The target is a plasmid stabilization protein from Devosia. The site is mostly helical, running from E7 to H40 with I5 joining from a strand, and it mixes acidic side chains with small hydrophobic ones.

Target sequence: MTVTISEEAQGDLESIAYFIGMDNPLRAASFVEELVAHCHTLVDHPLRYPLVPDFEERNLRRMPYRGYSVFYQVTGKDVAVIHILNDARDHRTILES

The starting binder is an antibody Fv: VH: EVQLVESGGGLVQPGGSLRLSCAASEFTVSDYAMSWVRQAPGKGLEWVSVIRKYDIINYADSVKGRFTISRDNSKNTLYLQMNSLRAEDTGVYYCARGEIFVLDYWGQGTLVTVSS VL: DIQMTQSPSSLSASVGDRVTITCQASQDIGRRLNWYQQKPGKAPKLLIFDASSLETGVPSRFSASGSGTDFTFTISSLQPEDIATYYCHQSSIRSSTFGQGTRLEIK

Computed backbone of the complex, before any changes:
Amino acid sequence: MTVTISEEAQGDLESIAYFIGMDNPLRAASFVEELVAHCHTLVDHPLRYPLVPDFEERNLRRMPYRGYSVFYQVTGKDVAVIHILNDARDHRTILES
Amino acid sequence: EVQLVESGGGLVQPGGSLRLSCAASEFTVSDYAMSWVRQAPGKGLEWVSVIRKYDIINYADSVKGRFTISRDNSKNTLYLQMNSLRAEDTGVYYCARGEIFVLDYWGQGTLVTVSS
Amino acid sequence: DIQMTQSPSSLSASVGDRVTITCQASQDIGRRLNWYQQKPGKAPKLLIFDASSLETGVPSRFSASGSGTDFTFTISSLQPEDIATYYCHQSSIRSSTFGQGTRLEIK
Repeated sequence: MTVTISEEAQGDLESIAYFIGMDNPLRAASFVEELVAHCHTLVDHPLRYPLVPDFEERNLRRMPYRGYSVFYQVTGKDVAVIHILNDARDHRTILES
Repeated sequence: EVQLVESGGGLVQPGGSLRLSCAASEFTVSDYAMSWVRQAPGKGLEWVSVIRKYDIINYADSVKGRFTISRDNSKNTLYLQMNSLRAEDTGVYYCARGEIFVLDYWGQGTLVTVSS
Repeated sequence: DIQMTQSPSSLSASVGDRVTITCQASQDIGRRLNWYQQKPGKAPKLLIFDASSLETGVPSRFSASGSGTDFTFTISSLQPEDIATYYCHQSSIRSSTFGQGTRLEIK
């Protein structure tokens, strides 16, 4: 079982780092590391978080972490993190694209 | 003290392959972002690739598909496999240790010359 | 892709002079900008990270400032050992870009 951070999710991490780093560069780096480490906990019991309403046919699941949502898919033995978004954002528009 | 020692450079013909190594001491390569940065003769620094914690890997567009970064944690060594080499790949190749956004320790480099 | 443009490309100054080098990013990078020194025949060395923070052991005559797209690096009183090429550098999760470098010589 592997966990992969997609190109889109890496872009999300860059945006998160930019946002936090405007005022706190050290915290931006440490929080990105926390988010990535938390994503890798999905190697254990990846189905424990619920499917996202209206995105069930894509097998999209949501794992919350400290004001952010990790959106991921499980395919066979593999976990793909598709997006990592602040909870205050409108996720539907981003996820539909 | 932290040290990075590159090796494996040399003369190679266009289309050939070469594998660079970077042996690390006084830290564990898997705990840091590890990068390759190159410098053509008389030119500036050009980032080539990074391998981060949890094997998040990225490449410069100029090398994507031809170069592969990897590490062997049992040997505490970073590698760069370079395939389909071109003349514009000629330069000194440095390995560098980093945090997420910074390259704080650099090796002394190994020269790669791609020439007919 | 983020482009980093340094000015000037080369510079001659006298010992004791104040030297200023600028770096412009093609888009807003916040404070994620570093400065490196490379002496002839040597590997680069980190001087300044996060736009303005001095790395341990770096002399206080070196300083830097800026955020967003415009960044400045300063040597307050140039010393003979400061002969080098200086690079700005931005780094993100997916990519990293160096400026083209500024070659500094002593008159």

H: and L: mark its heavy and light chains, each numbered sequentially, and target residues carry no prefix. All structures and outcomes here are computed rather than measured, so real binding may differ.

At the start, the heavy chain covers I5, Q10, A17 and the stretch from A29 to H40. The light chain meets Y18 and P25, and its CDR3 lies along E7, Q10, L13 and E14. Each variant is built on the running best and compared with it.

Can you say whether H:Y54->R with H:I100->L raises binding?

Prediction: It doesn't; it lowers it sharply. Originally, H:Y54 in CDR2 rests against V36, A37 and H40, and H:I100 in CDR3 against A29, V32 and E33. The variant has no reliable pose. Arginine may suit that largely nonpolar patch poorly, but the two substitutions can't be separated.

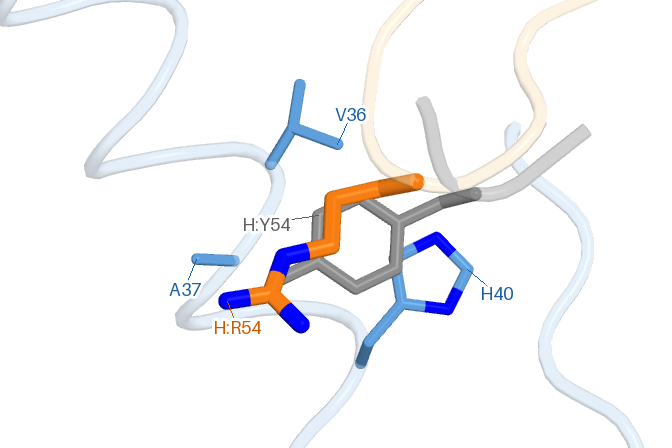
H:Y54->R beside V36, A37 and H40, with the old side chain gray, the new one orange and target residues blue. The close-ups each come from a single predicted structure, whose polar contacts are dashed; the description keeps to bonds found in a majority of the models.

Would L:R94->L strengthen the binder's grip on the target?

Prediction: No, it weakens the grip greatly. This CDR3 arginine forms salt bridges with E7 and E14, lies against Q10 and hydrogen-bonds to E14 through the backbone. With leucine, the binder finds no dependable placement, probably because an uncharged side chain cannot pair with the glutamates.

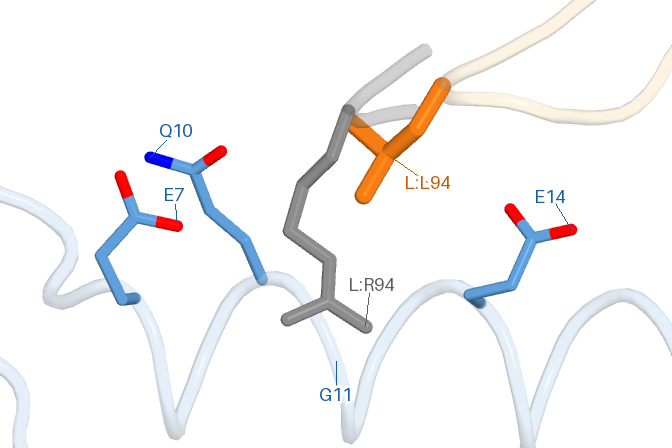
L:R94->L with E7, Q10, G11 and E14.

Is H:I56->L with H:I100->P deleterious to binding?

Prediction: No; it is highly advantageous, and this becomes the running best. H:56 in CDR2 leaves I5 and V36 to lean on Q10, while the proline keeps only A29 of the isoleucine's partners. Contacts alone don't explain the gain. Proline may stiffen CDR3 usefully, or leucine may fit better.

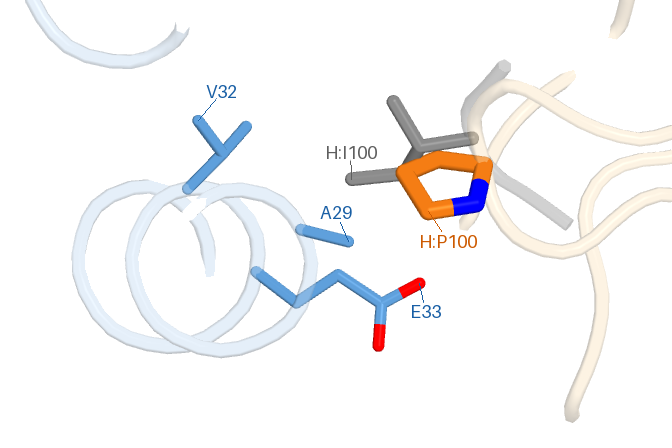
H:I100->P with A29, V32 and E33.

Will H:E99->L with H:D104->E let the binder engage the target more strongly?

Prediction: Yes, more strongly, and both are carried forward. Neither CDR3 position holds a steady target contact before or after. H:E99 sat near the like-charged E33 in the starting design, so removing its charge may ease repulsion, though the two substitutions are tested only together.

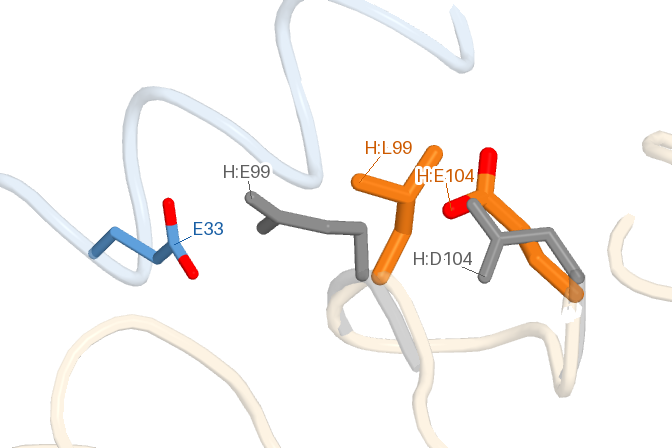
H:E99->L and H:D104->E, with E33.

Would one anticipate the variant with H:Y54->H and H:L56->I to bind less well than the running best?

Prediction: Yes, much weaker binding is anticipated. Histidine keeps the tyrosine's partners, V36, A37 and H40. The restored isoleucine moves from Q10 back to I5 and V36, and L:I93 picks up L13. The smaller ring, the departure from Q10, or both may be responsible.

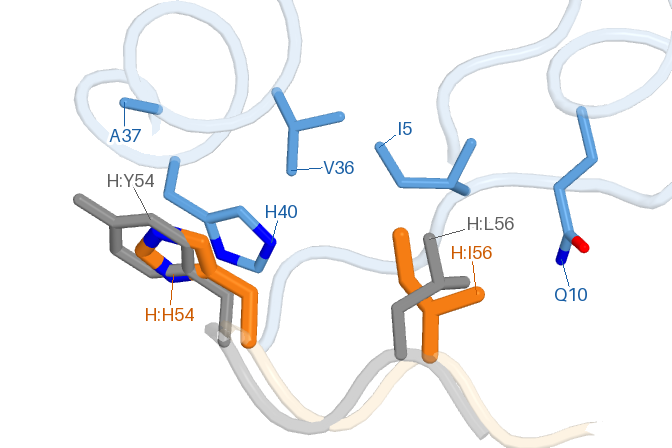
H:Y54->H and H:L56->I with I5, Q10, V36, A37 and H40.

Does H:L56->R with L:I93->M raise binding?

Prediction: It doesn't; binding falls steeply. Both original residues lie against Q10, and L:I93 in CDR3 also meets E14, with a backbone hydrogen bond to it. The variant's pose is uncertain. Two longer, more flexible side chains may fit poorly around Q10.

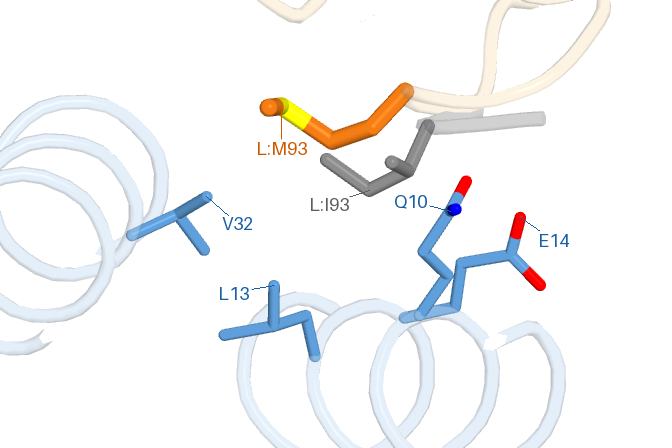
L:I93->M overlaid on the earlier design's pose, with Q10, L13, E14 and V32.

Would H:L103->I tighten the grip?

Prediction: Yes, it strengthens binding and joins the running best. Neither leucine nor isoleucine makes steady contact with the target, so the effect is presumably indirect. Branching closer to the backbone might help shape the base of heavy CDR3.

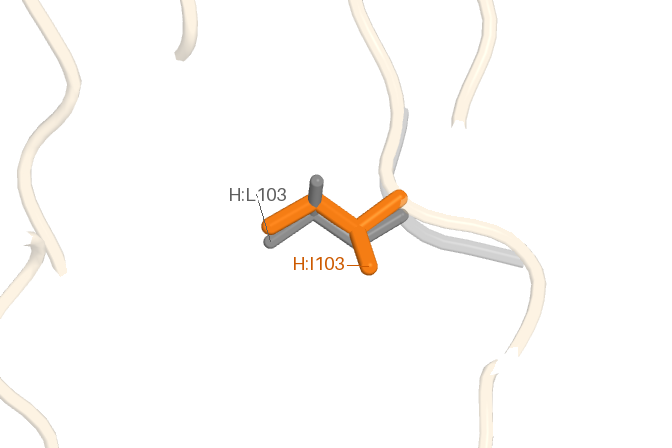
H:L103->I, with no target residue close enough to draw.

Is L:I93->L with L:R94->L harmful to binding?

Prediction: Yes, severely so. L:L93 keeps its E14 contacts and trades Q10 for L13 and V32. L:L94 only grazes Q10 and E14, losing both salt bridges. The binder also shifts, and L:R31 comes off P25. The new hydrophobic packing apparently cannot make up for the lost charge pairing.

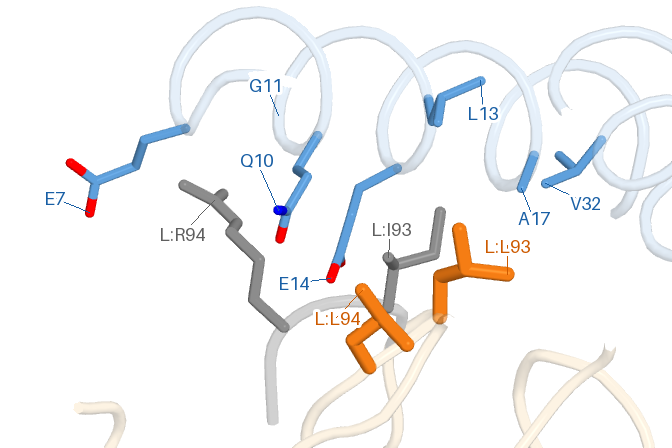
L:I93->L and L:R94->L with E7, Q10, G11, L13, E14, A17 and V32.

Will L:R31->M with L:I93->R give stronger engagement?

Prediction: No, far weaker, with no trustworthy pose. L:R31 in CDR1 rests on P25 and hydrogen-bonds to the M22 backbone, a bond methionine's side chain cannot donate. Arginine at L:93 might seem a match for E14, but could be too long for the isoleucine's place against Q10 and E14. Either substitution could be the cause.

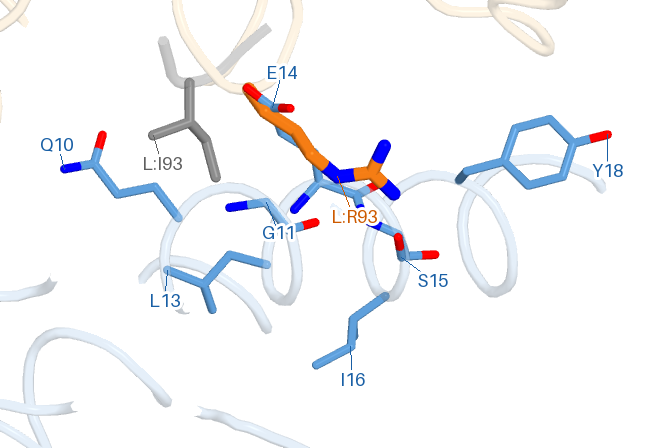
L:I93->R overlaid on the earlier design's pose, with Q10, G11, L13, E14, S15, I16 and Y18.

Should we expect L:I93->E with L:R94->Q to bind less well than the running best?

Prediction: Yes, far less well. The original pair packs along E7, Q10 and E14 and supplies two salt bridges, whereas the variant settles into no clear arrangement. Removing a positive charge while adding a negative one probably suits this acidic patch badly.

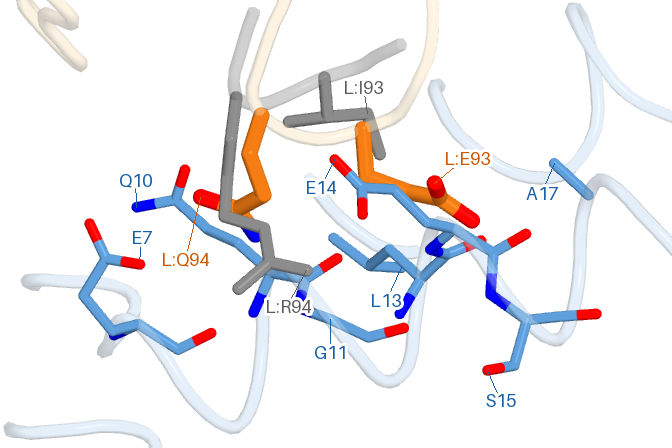
L:I93->E and L:R94->Q overlaid on the earlier design's pose, with E7, Q10, G11, L13, E14, S15 and A17.

Can you say whether L:I93->H on its own improves binding?

Prediction: It doesn't; it lowers it greatly, leaving the pose in doubt. This isolates L:93, since the neighboring arginine is retained. A flat, polar ring seems a poor replacement for the compact, branched side chain against Q10 and E14.

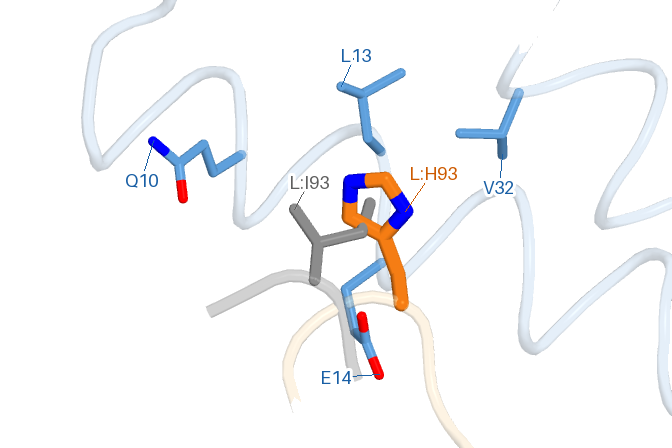
L:I93->H with Q10, L13, E14 and V32.

Would H:Y54->M with L:I93->F strengthen the binder's hold?

Prediction: No, it weakens it considerably. Methionine still reaches V36, A37 and H40, while phenylalanine keeps the isoleucine's contacts and adds L13 and V32. The contacts don't account for the loss, and touching more of the target need not mean fitting it better.

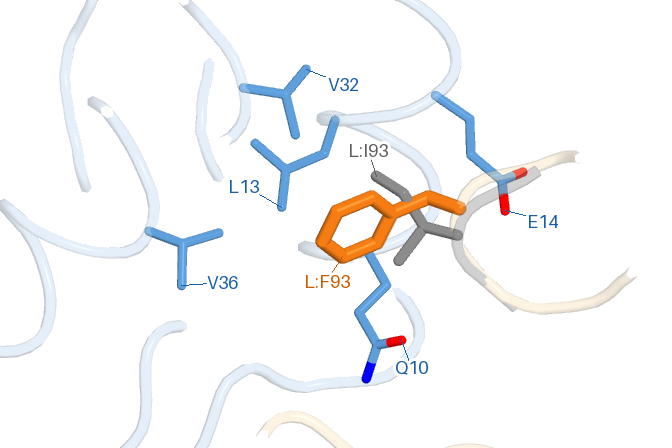
L:I93->F with Q10, L13, E14, V32 and V36.

Is H:R52->W with L:R94->M deleterious?

Prediction: Yes, strongly, and no convincing pose emerges. H:R52 in CDR2 has no steady target contact, while L:R94 pairs with E7 and E14. Methionine offers length without charge, which could explain the result, although the bulky tryptophan may contribute.

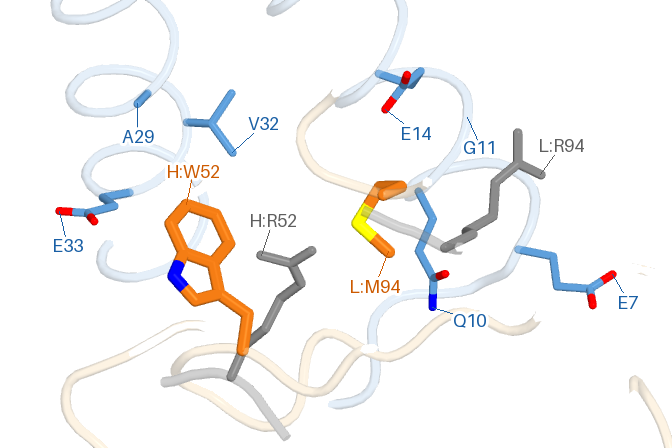
L:R94->M and H:R52->W with E7, Q10, G11, E14, A29, V32 and E33.

Will H:Y54->S let the binder engage more strongly?

Prediction: No, much less strongly, and its placement becomes unreliable. Serine keeps a hydroxyl but is probably too short to span V36, A37 and H40. Since the histidine, methionine and arginine variants also fare badly, each alongside another substitution, tyrosine's broad ring may be what matters.

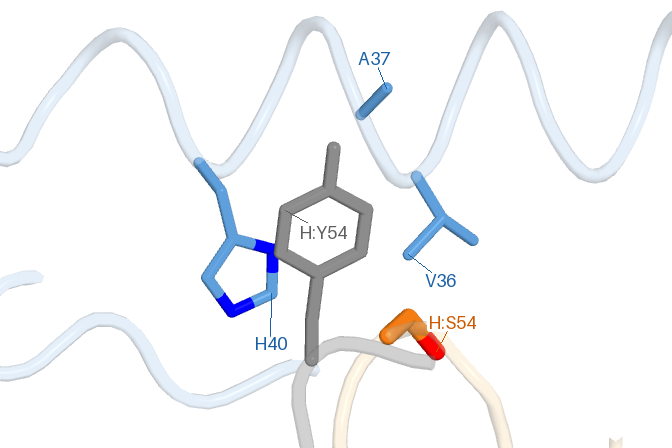
H:Y54->S overlaid on the earlier design's pose, with V36, A37 and H40.

Would one anticipate H:P100->I with L:R31->K to bind less well than the running best?

Prediction: No, comparable binding is anticipated, and the running best stays. Proline by now touches A29 and E33, and isoleucine adds V32. Lysine gives up P25 and the hydrogen bond to M22, merely brushing G21 and M22. Both positions may be tolerant, or a gain may cancel a loss.

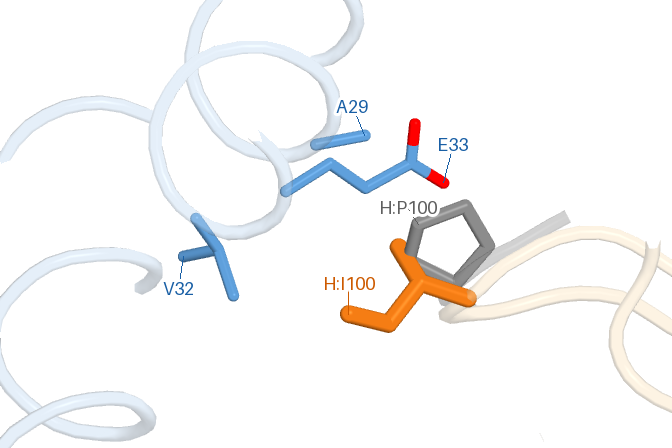
H:P100->I with A29, V32 and E33.

The best design overall carries H:I56->L, H:E99->L, H:I100->P, H:L103->I and H:D104->E. It is predicted to bind far better than the start, with a confidently modelled interface.

Final sequence: VH: EVQLVESGGGLVQPGGSLRLSCAASEFTVSDYAMSWVRQAPGKGLEWVSVIRKYDLINYADSVKGRFTISRDNSKNTLYLQMNSLRAEDTGVYYCARGLPFVIEYWGQGTLVTVSS VL: DIQMTQSPSSLSASVGDRVTITCQASQDIGRRLNWYQQKPGKAPKLLIFDASSLETGVPSRFSASGSGTDFTFTISSLQPEDIATYYCHQSSIRSSTFGQGTRLEIK

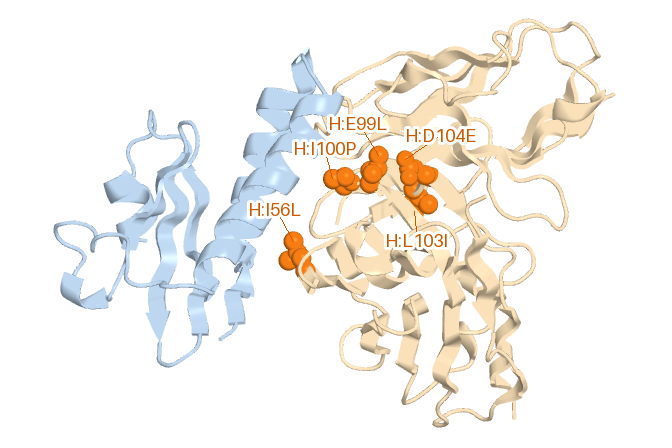
The whole final complex, with the target pale blue, the binder pale orange and side chains that differ from the start as orange spheres.

So what does this target want? The predictions favor arginine at L:94 to pair with E7 and E14, isoleucine at L:93 against Q10 and E14, and tyrosine at H:54 across V36, A37 and H40. Each has support from a single substitution, and every variant that alters one of them is predicted to bind far worse.

Around that core, the favored design has leucine at H:56 against Q10 and proline at H:100 on A29 and E33, although isoleucine at H:100 does about as well when paired with lysine at L:31. Heavy CDR3 also benefits from changes without steady target contact: isoleucine at H:103, and leucine at H:99 together with glutamate at H:104. The untested contacts remain in place, with H:N58 at Q10, H:F101 at A17 and A29, L:D28 at Y18, L:D50 at P25 and L:S92 at E14.

The predictions argue against removing the positive charge facing E7 and E14, shrinking H:54, or swapping L:I93 for something bulkier or more polar, even when the swap reaches more of the target.